# Side-chain swaps in a nanobody against trigger factor

The target is the FKBP-type PPIase domain of trigger factor from Solibacter usitatus.

Target sequence: GDFAVVSLESLEGVSGDPVKTDEMQLEIGAKETFEAFNENLRGLSPGDEKDFEVEYPADYGSEKLAGRKVKFHAVVKGLRKKELP

Starting nanobody (VHH): DVQLVESGGGLVQPGGSLRLSCAASGRTSSLDNMGWFRQAPGKEREFIGAIKIVVGGPYYALSEYGRFTISRDNSKNTLYLQMNSLRPEDTAVYYCAAGNTFDATSAEEYDYWGQGTLVTVSS

Predicted complex (target, then binder):
């Protein structure tokens, strides 16, 4: 699948330090990616912004996130086609 | 403190496959990325790819040609590297690394390291 380049910032719900990144590549529709990210970022264009909530399983492997509802602010910075060498 | 323990290395023939594992334990709440590096004799440590823990999905070095797949068990702090179609030039010590810098692709950006697991690809 293609990649979205986004910035991501947690607004609420994280235990400890907030999540913040200026630029993150996310493969759209990847099965390993939480579906909340796929669902909320699908169809957005560069410059679009969206707030959405992700609910993490109680047994998730990050104590910062496990069992929490985290509200994120995402800004789509670009779209990138996956290229093979 | 975070402890990373790699396993699964060994001797394999060209064209073969190996699956490496990395178990993370300790104070893992500060981790945002977990990934794999390798270091061949006489070379610098080379980034292979990583998973962003917040998102769950992997990203890879651009030099990677689709033979390696990174995955993570969500219910365990365990990271995997599936290596297929192995070649003699893949011979290296493979390291698991973890840190709190998103999209980290250089060794300086990772805070925690395992001891490494040796992969030898030879006929």
């Amino acid at each position: 699948g293609d990649f979205a380049v986004v910035s991501l910032e947690s607004l609420e719900g994280v235990s400890g330090d907030p999540v913040k990144t200026d630029e993150m590549q996310l493969e759209i529709g990847a099965k390993e990616t939480f579906e909340a990210f796929n669902e909320n970022l699908r169809g957005l264009s560069p410059g679009d912004e969206k707030d959405f909530e992700v609910e993490y399983p109680a047994d998730y492997g990050s104590e910062k996130l496990a069992g929490r509802k985290v509200k994120f602010h995402a800004v789509v910075k670009g779209l990138r086609k996956k290229e093979l060498p | 403190d975070v402890q990373l323990v790699e396993s699964g290395g060994g001797l394999v023939q060209p064209g073969g496959s190996l699956r490496l594992s990395c178990a993370a334990s300790g104070r893992t709440s500060s981790l945002d990325n977990m990934g794999w590096f390798r270091q061949a004799p006489g070379k610098e440590r080379e980034f292979i790819g990583a998973i962003k823990i917040v998102v769950g999905g992997p990203y890879y070095a651009l030099s990677e040609y689709g033979r390696f797949t990174i995955s993570r068990d969500n219910s365990k702090n365990t990271l995997y590297l599936q290596m297929n179609s192995l070649r003699p030039e893949d011979t290296a010590v493979y390291y698991c690394a973890a840190g709190n810098t998103f999209d980290a692709t250089s060794a300086e950006e990772y805070d925690y390291w395992g001891q490494g697991t040796l992969v030898t690809v030879s006929s």

The site on the target combines strand residues such as M24, Q25, L26 and F72, the helix residue F37, and loops carrying V19 to T21, E32 to F34, and Y60 to L65. Numbering is sequential along each chain, without an antibody scheme.

Every structure and effect here is a prediction, with no binding measurement behind it. Each candidate is built on the baseline, the best design so far, and compared with it.

## V55→L

The swap V55→L, in CDR2, is expected to enhance affinity greatly. The starting nanobody cannot be placed reliably on the target, whereas L55 nestles against target M24, L26 and F37 and forms a backbone-to-backbone hydrogen bond with F34. Leucine reaches one carbon farther than valine, which probably lets it engage this hydrophobic patch. This candidate becomes the baseline.

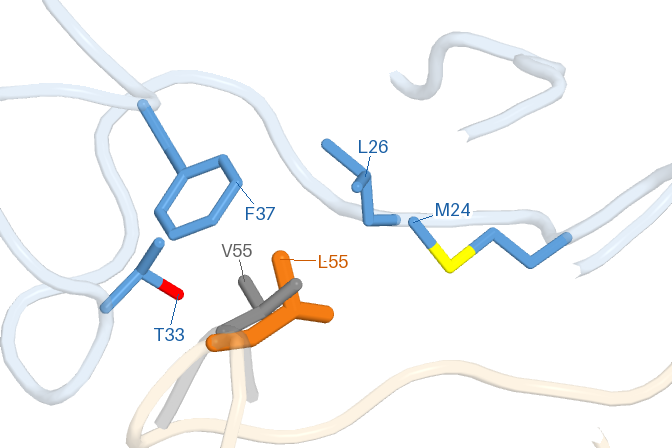
V55→L, with the old side chain gray, the new one orange, and target M24, L26, T33 and F37 blue. In every panel, a dashed line is a polar contact in that particular model; the text counts only contacts that most of the models share.

## M34→I/G99→S

Together, M34→I in CDR1 and G99→S in CDR3 are expected to enhance affinity. Neither position touches the target consistently, before or after. Elsewhere, binder F102 trades target K64 for K20 and T21, and binder D103 leaves K20. The effect may be an indirect repositioning of CDR3, and neither swap can be credited alone. Both are carried forward.

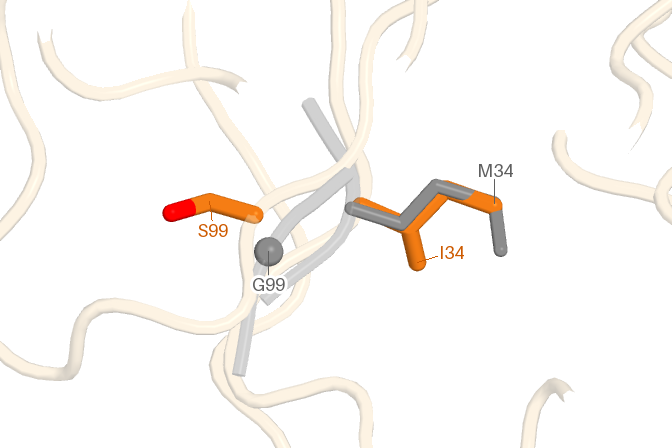
M34→I/G99→S, with no target residue near enough to draw.

## K52→L

Predicted affinity is essentially unchanged by K52→L in CDR2. Leucine rests against target M24, as lysine does, suggesting that the positive charge is dispensable. Binder L55 exchanges target M24 for T33, and binder F102 loses target K20 and T21. The baseline keeps K52.

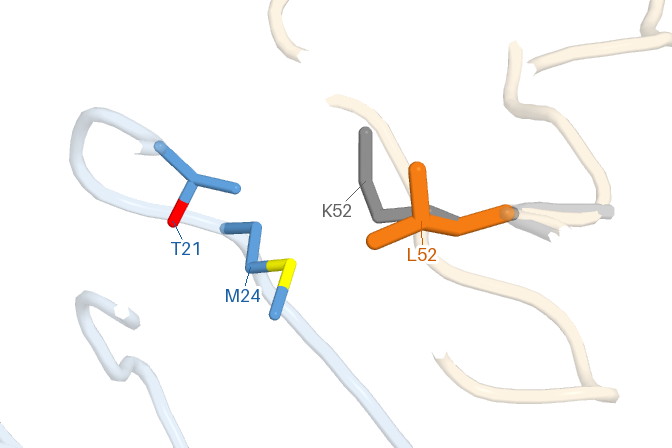
K52→L beside target T21 and M24.

## L55→M/G57→K

The CDR2 pair L55→M/G57→K is expected to reduce affinity sharply. In the baseline, L55 sits in its hydrophobic patch and G57 only grazes target E32 and T33; the candidate has no dependable binding mode. Flexible methionine or bulky, charged lysine could be responsible, and neither is kept.

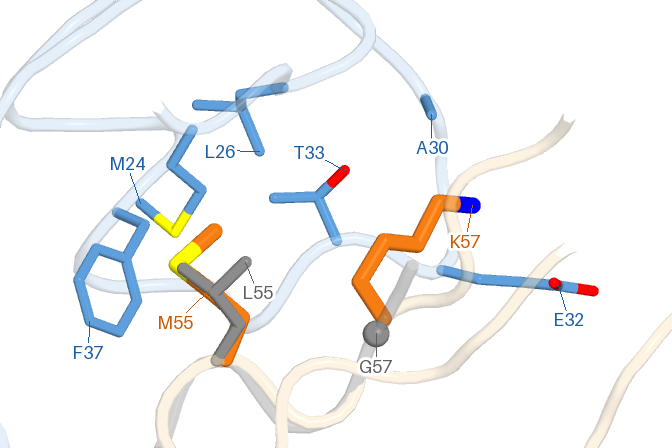
L55→M/G57→K with target M24, L26, E32, T33 and F37.

## D103→F

In CDR3, D103→F is expected to reduce affinity. Aspartate hydrogen-bonds to target T21, although it lies near the like charge of target D22. Phenylalanine lies against target V19, K20 and T21 but cannot make that bond. Binder F102 also loses K20 and T21, while binder N100 gains a backbone hydrogen bond to target K64. The gains apparently fail to cover the losses, so D103 stays.

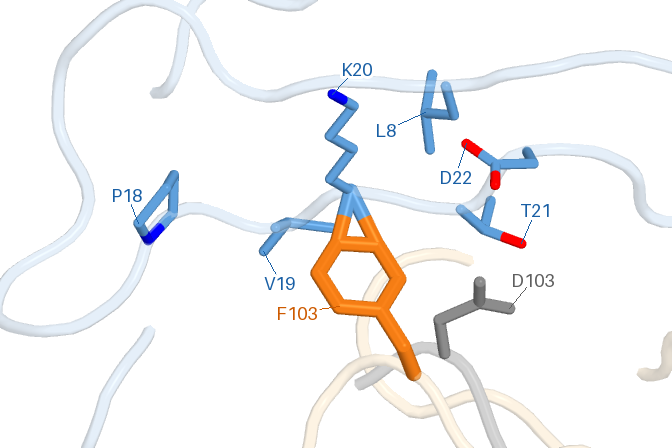
D103→F near target V19, K20, T21 and D22.

## D32→E/K52→I

Combining D32→E in CDR1 with K52→I is expected to reduce affinity substantially. D32 forms a salt bridge with target K64, but the longer glutamate merely brushes S62 and K64. I52 retains contact with target M24. Binder V54 gains target V19, while binder S29, Y65 and F102 lose interactions with target E63, E83 and K20, respectively. The two swaps' effects cannot be separated, and both are dropped.

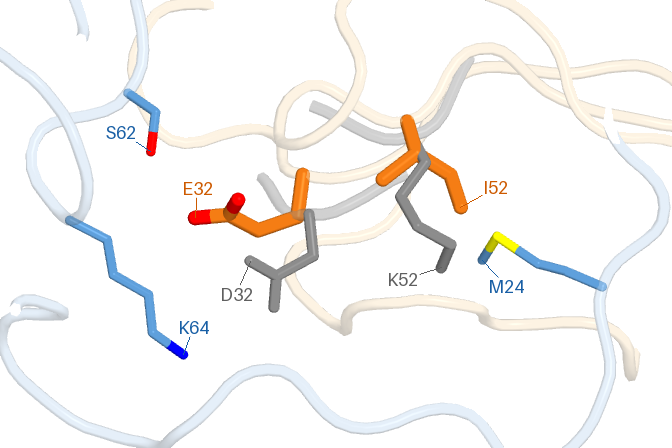
D32→E/K52→I with target M24, S62 and K64.

## Y59→L

A large reduction in affinity is expected from Y59→L in CDR2. Tyrosine leans on target M24, while leucine touches T21, M24 and L26. Despite other new contacts, binder L55 loses M24, and hydrogen bonds disappear between binder Y65 and target E83 and between binder D103 and target T21. The aromatic ring may hold the interface in a more favorable register. Y59 remains.

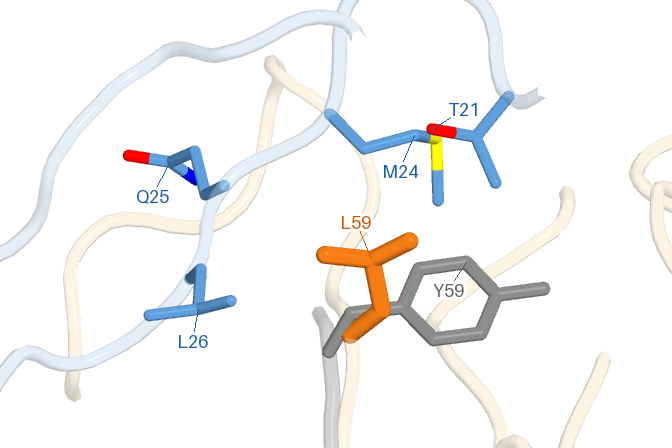
Y59→L against target T21, M24, Q25 and L26.

## D32→Y

D32→Y is expected to leave affinity about where it is. The salt bridge to target K64 gives way to tyrosine lying against V19 and K64. Nonpolar contact plausibly compensates for the lost charge pair. With no clear gain, the baseline retains D32.

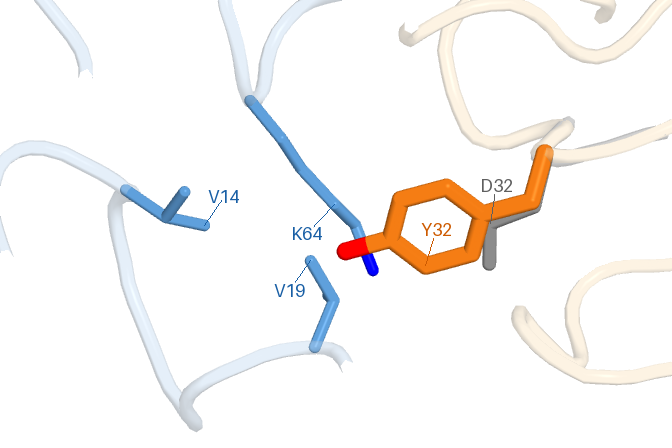
D32→Y near target V14, V19 and K64.

## G56→L

G56→L, in CDR2, is expected to reduce affinity markedly. Glycine skims target E32, T33, F34 and Y60. Leucine settles against target Y60, while binder I53 loses its own contact with that ring. The added bulk may displace a useful neighbor, and the swap is discarded.

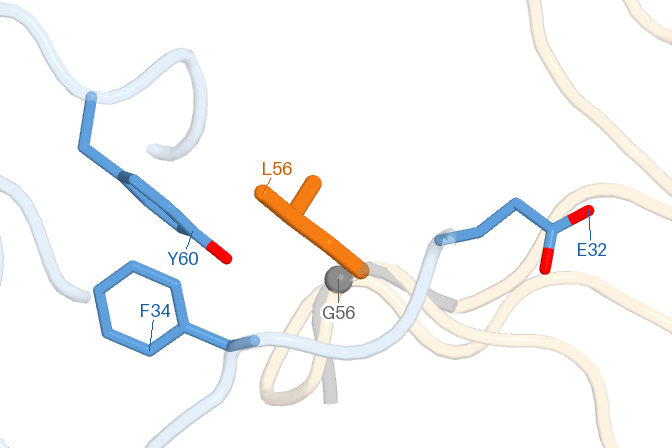
G56→L with target E32, F34 and Y60.

## L55→V/S99→G

The double reversion L55→V/S99→G is expected to reduce affinity greatly. The baseline's L55 contacts are no longer resolved, because the nanobody has no reliable placement. S99 has no lasting target contact, and the first candidate docks with glycine there, so the shortened side chain at 55 is the likelier cause. The baseline stands.

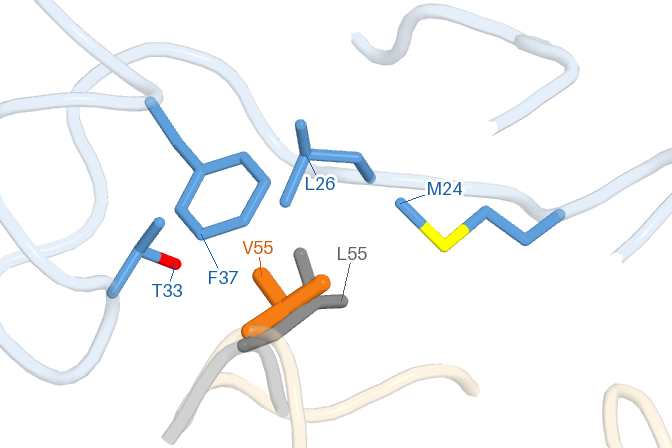
L55→V beside target M24, L26, T33 and F37.

## L55→F/G57→I

With L55→F/G57→I, affinity is expected to fall steeply. No convincing complex emerges to compare with the baseline's hold on target M24, L26 and F37. Both swaps add hydrophobic bulk, which may overcrowd the loop, though either could dominate. Neither is adopted.

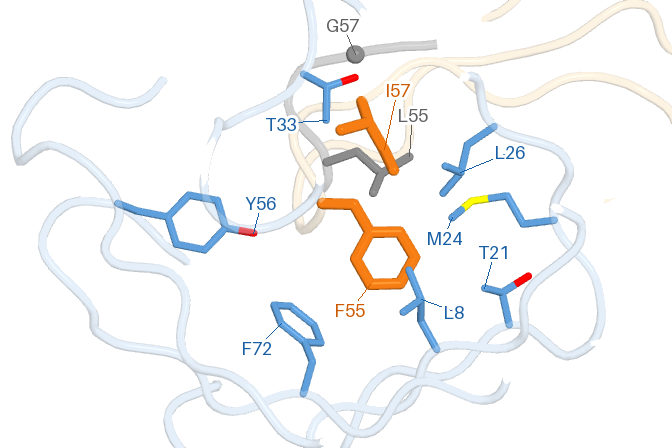
L55→F/G57→I among target M24, L26, T33, Y56 and F72.

## L55→I

Little change in affinity is expected from L55→I. Isoleucine preserves the contacts with target M24 and F37 and the backbone hydrogen bond with F34, giving up L26. The patch seems to accept either branching pattern at this size. L55 stays in the baseline.

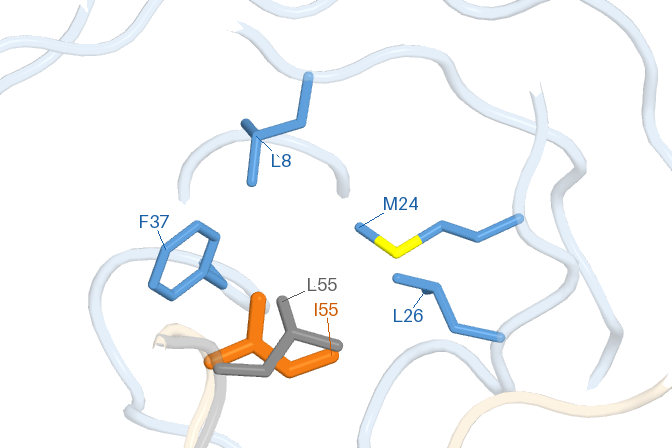
L55→I with target L8, M24, L26 and F37.

## S29→G/G56→P

S29→G/G56→P is expected to reduce affinity severely. In the baseline, S29 in CDR1 touches and hydrogen-bonds to target E63, and G56 lies lightly against the target's loops. The candidate cannot be docked with confidence. Proline restricts the backbone and glycine removes serine's hydroxyl, so either swap might contribute. Both are set aside.

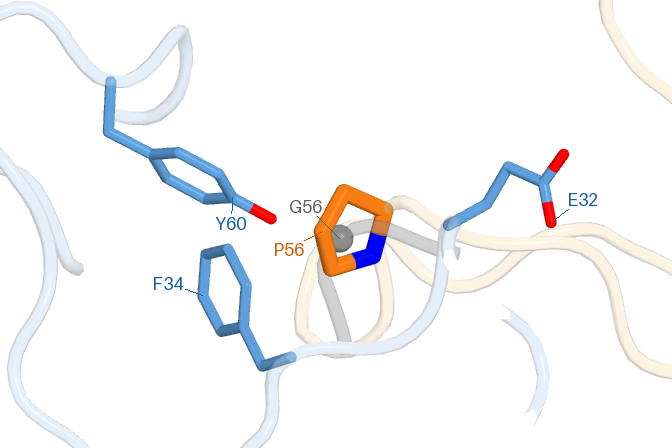
G56→P near target E32, F34 and Y60.

## D32→Y/G57→L

Pairing D32→Y with G57→L is expected to reduce affinity strongly. The baseline arrangement, with D32 bridging to target K64 and G57 beside target E32 and T33, gives way to an uncertain placement. Since D32→Y alone is roughly neutral, G57→L is the probable cause. The baseline is unchanged.

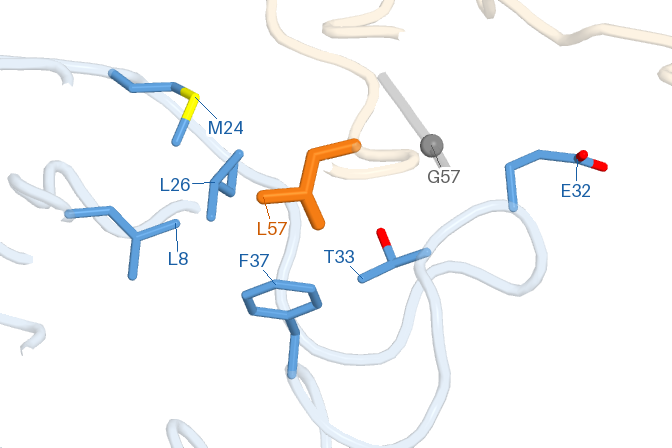
G57→L with target M24, L26, E32, T33 and F37.

## K52→T

K52→T is expected to enhance affinity. Threonine gives up lysine's contact with target M24 and only just reaches target Y60. Its neighbors gain, however: binder I53 now meets target S62 and L65, and binder V54 meets V19. Binder D103 is also no longer close to the like-charged target D22, although binder S29 loses its backbone hydrogen bond with target E63.

A side chain smaller than lysine, leucine or isoleucine may let the adjacent residues seat more closely. T52 joins the baseline.

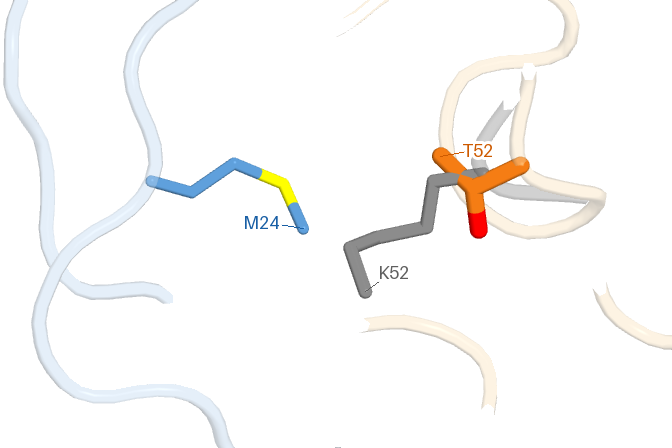
K52→T beside target M24.

## G57→I

On this baseline, G57→I is expected to reduce affinity greatly. Where glycine hardly meets target E32 and T33, isoleucine presses against L26 and T33. Binder V54 takes over target L65 from I53, binder P58 leaves target A30, and binder L55 loses its backbone hydrogen bond with target F34. The new contacts probably distort the loop, so G57 is retained.

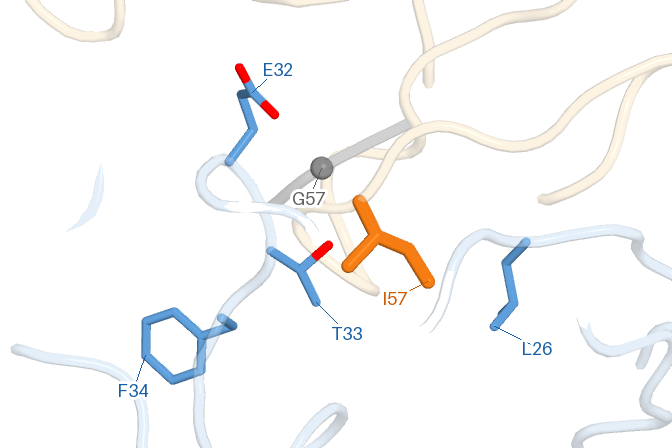
G57→I with target L26, E32, T33 and F34.

## G57→A

G57→A is expected to reduce affinity by a wide margin. Alanine turns glycine's glancing touch on target T33 into a firm one, and binder G56 gains a backbone hydrogen bond there. However, binder L55 loses target M24, and target L65 again passes from binder I53 to V54. Even a methyl group appears to upset the loop's fit. The swap is not kept.

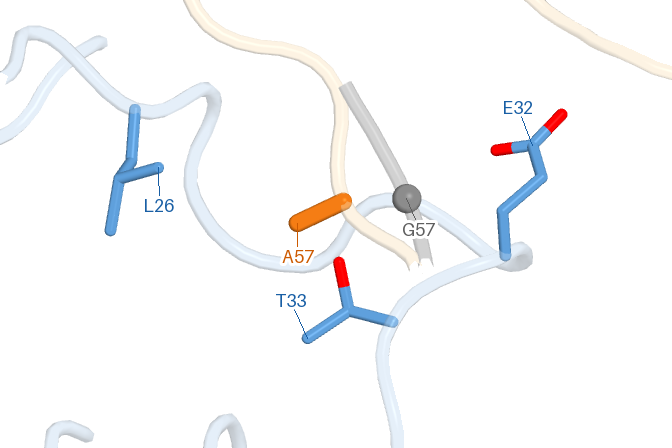
G57→A near target L26, E32 and T33.

## Y59→M

Y59→M is expected to reduce affinity. Methionine maintains tyrosine's contact with target M24, but binder L62, in the framework, loses target E23 and Q25. As with leucine at 59, the losses appear elsewhere, again suggesting that tyrosine helps position other residues. Y59 is kept.

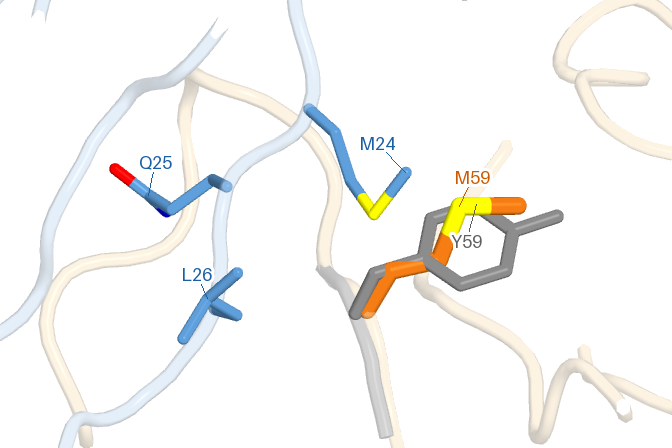
Y59→M against target M24, Q25 and L26.

## The resulting design

The best design carries M34→I/K52→T/V55→L/G99→S and is expected to have greatly enhanced affinity over the start, with a confidently predicted interface.

Final sequence: DVQLVESGGGLVQPGGSLRLSCAASGRTSSLDNIGWFRQAPGKEREFIGAITIVLGGPYYALSEYGRFTISRDNSKNTLYLQMNSLRPEDTAVYYCAASNTFDATSAEEYDYWGQGTLVTVSS

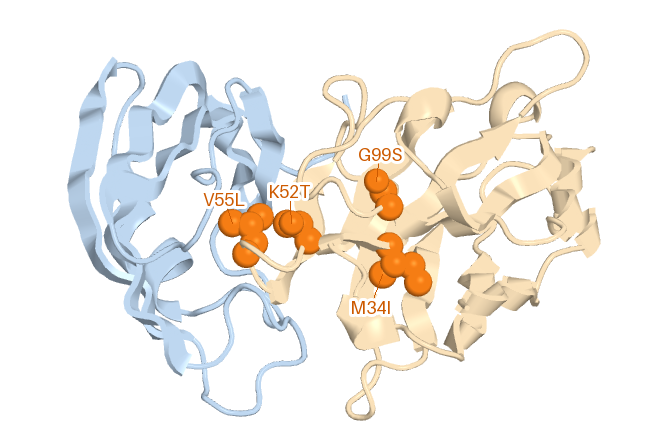
The whole final complex, with the target pale blue, the binder pale orange, and side chains that differ from the start as orange spheres.

## What this target wants from a binder

The predictions favor a hydrophobic CDR2 tip. Binder position 55 suits leucine, or about equally isoleucine, against target M24 and F37, with a backbone hydrogen bond to F34. Alongside it, binder I53 contacts target S62 and L65, and binder V54 contacts V19 and F72. Small threonine is preferred at binder position 52, glycine at 56 and 57, and aromatic tyrosine at 59.

In CDR3, F102 covers target V19, K20, T21 and M24, while D103 supplies a hydrogen bond to T21. Binder position 32 can meet target K64 with either aspartate or tyrosine, and binder I34 and S99 are favored as a pair. The nanobody's framework residues Y60, A61, L62, Y65 and R72 extend the interface, though, like I53, V54 and F102, they are never varied.

The predictions argue against shortening binder position 55 to valine, adding side chains at 56 or 57, replacing Y59 with leucine or methionine, and putting phenylalanine at 103. Methionine and phenylalanine at 55 fare poorly too, but appear only alongside swaps at 57. Extra contacts at a swapped residue count for little in predicted affinity when they seem to come at the expense of its neighbors.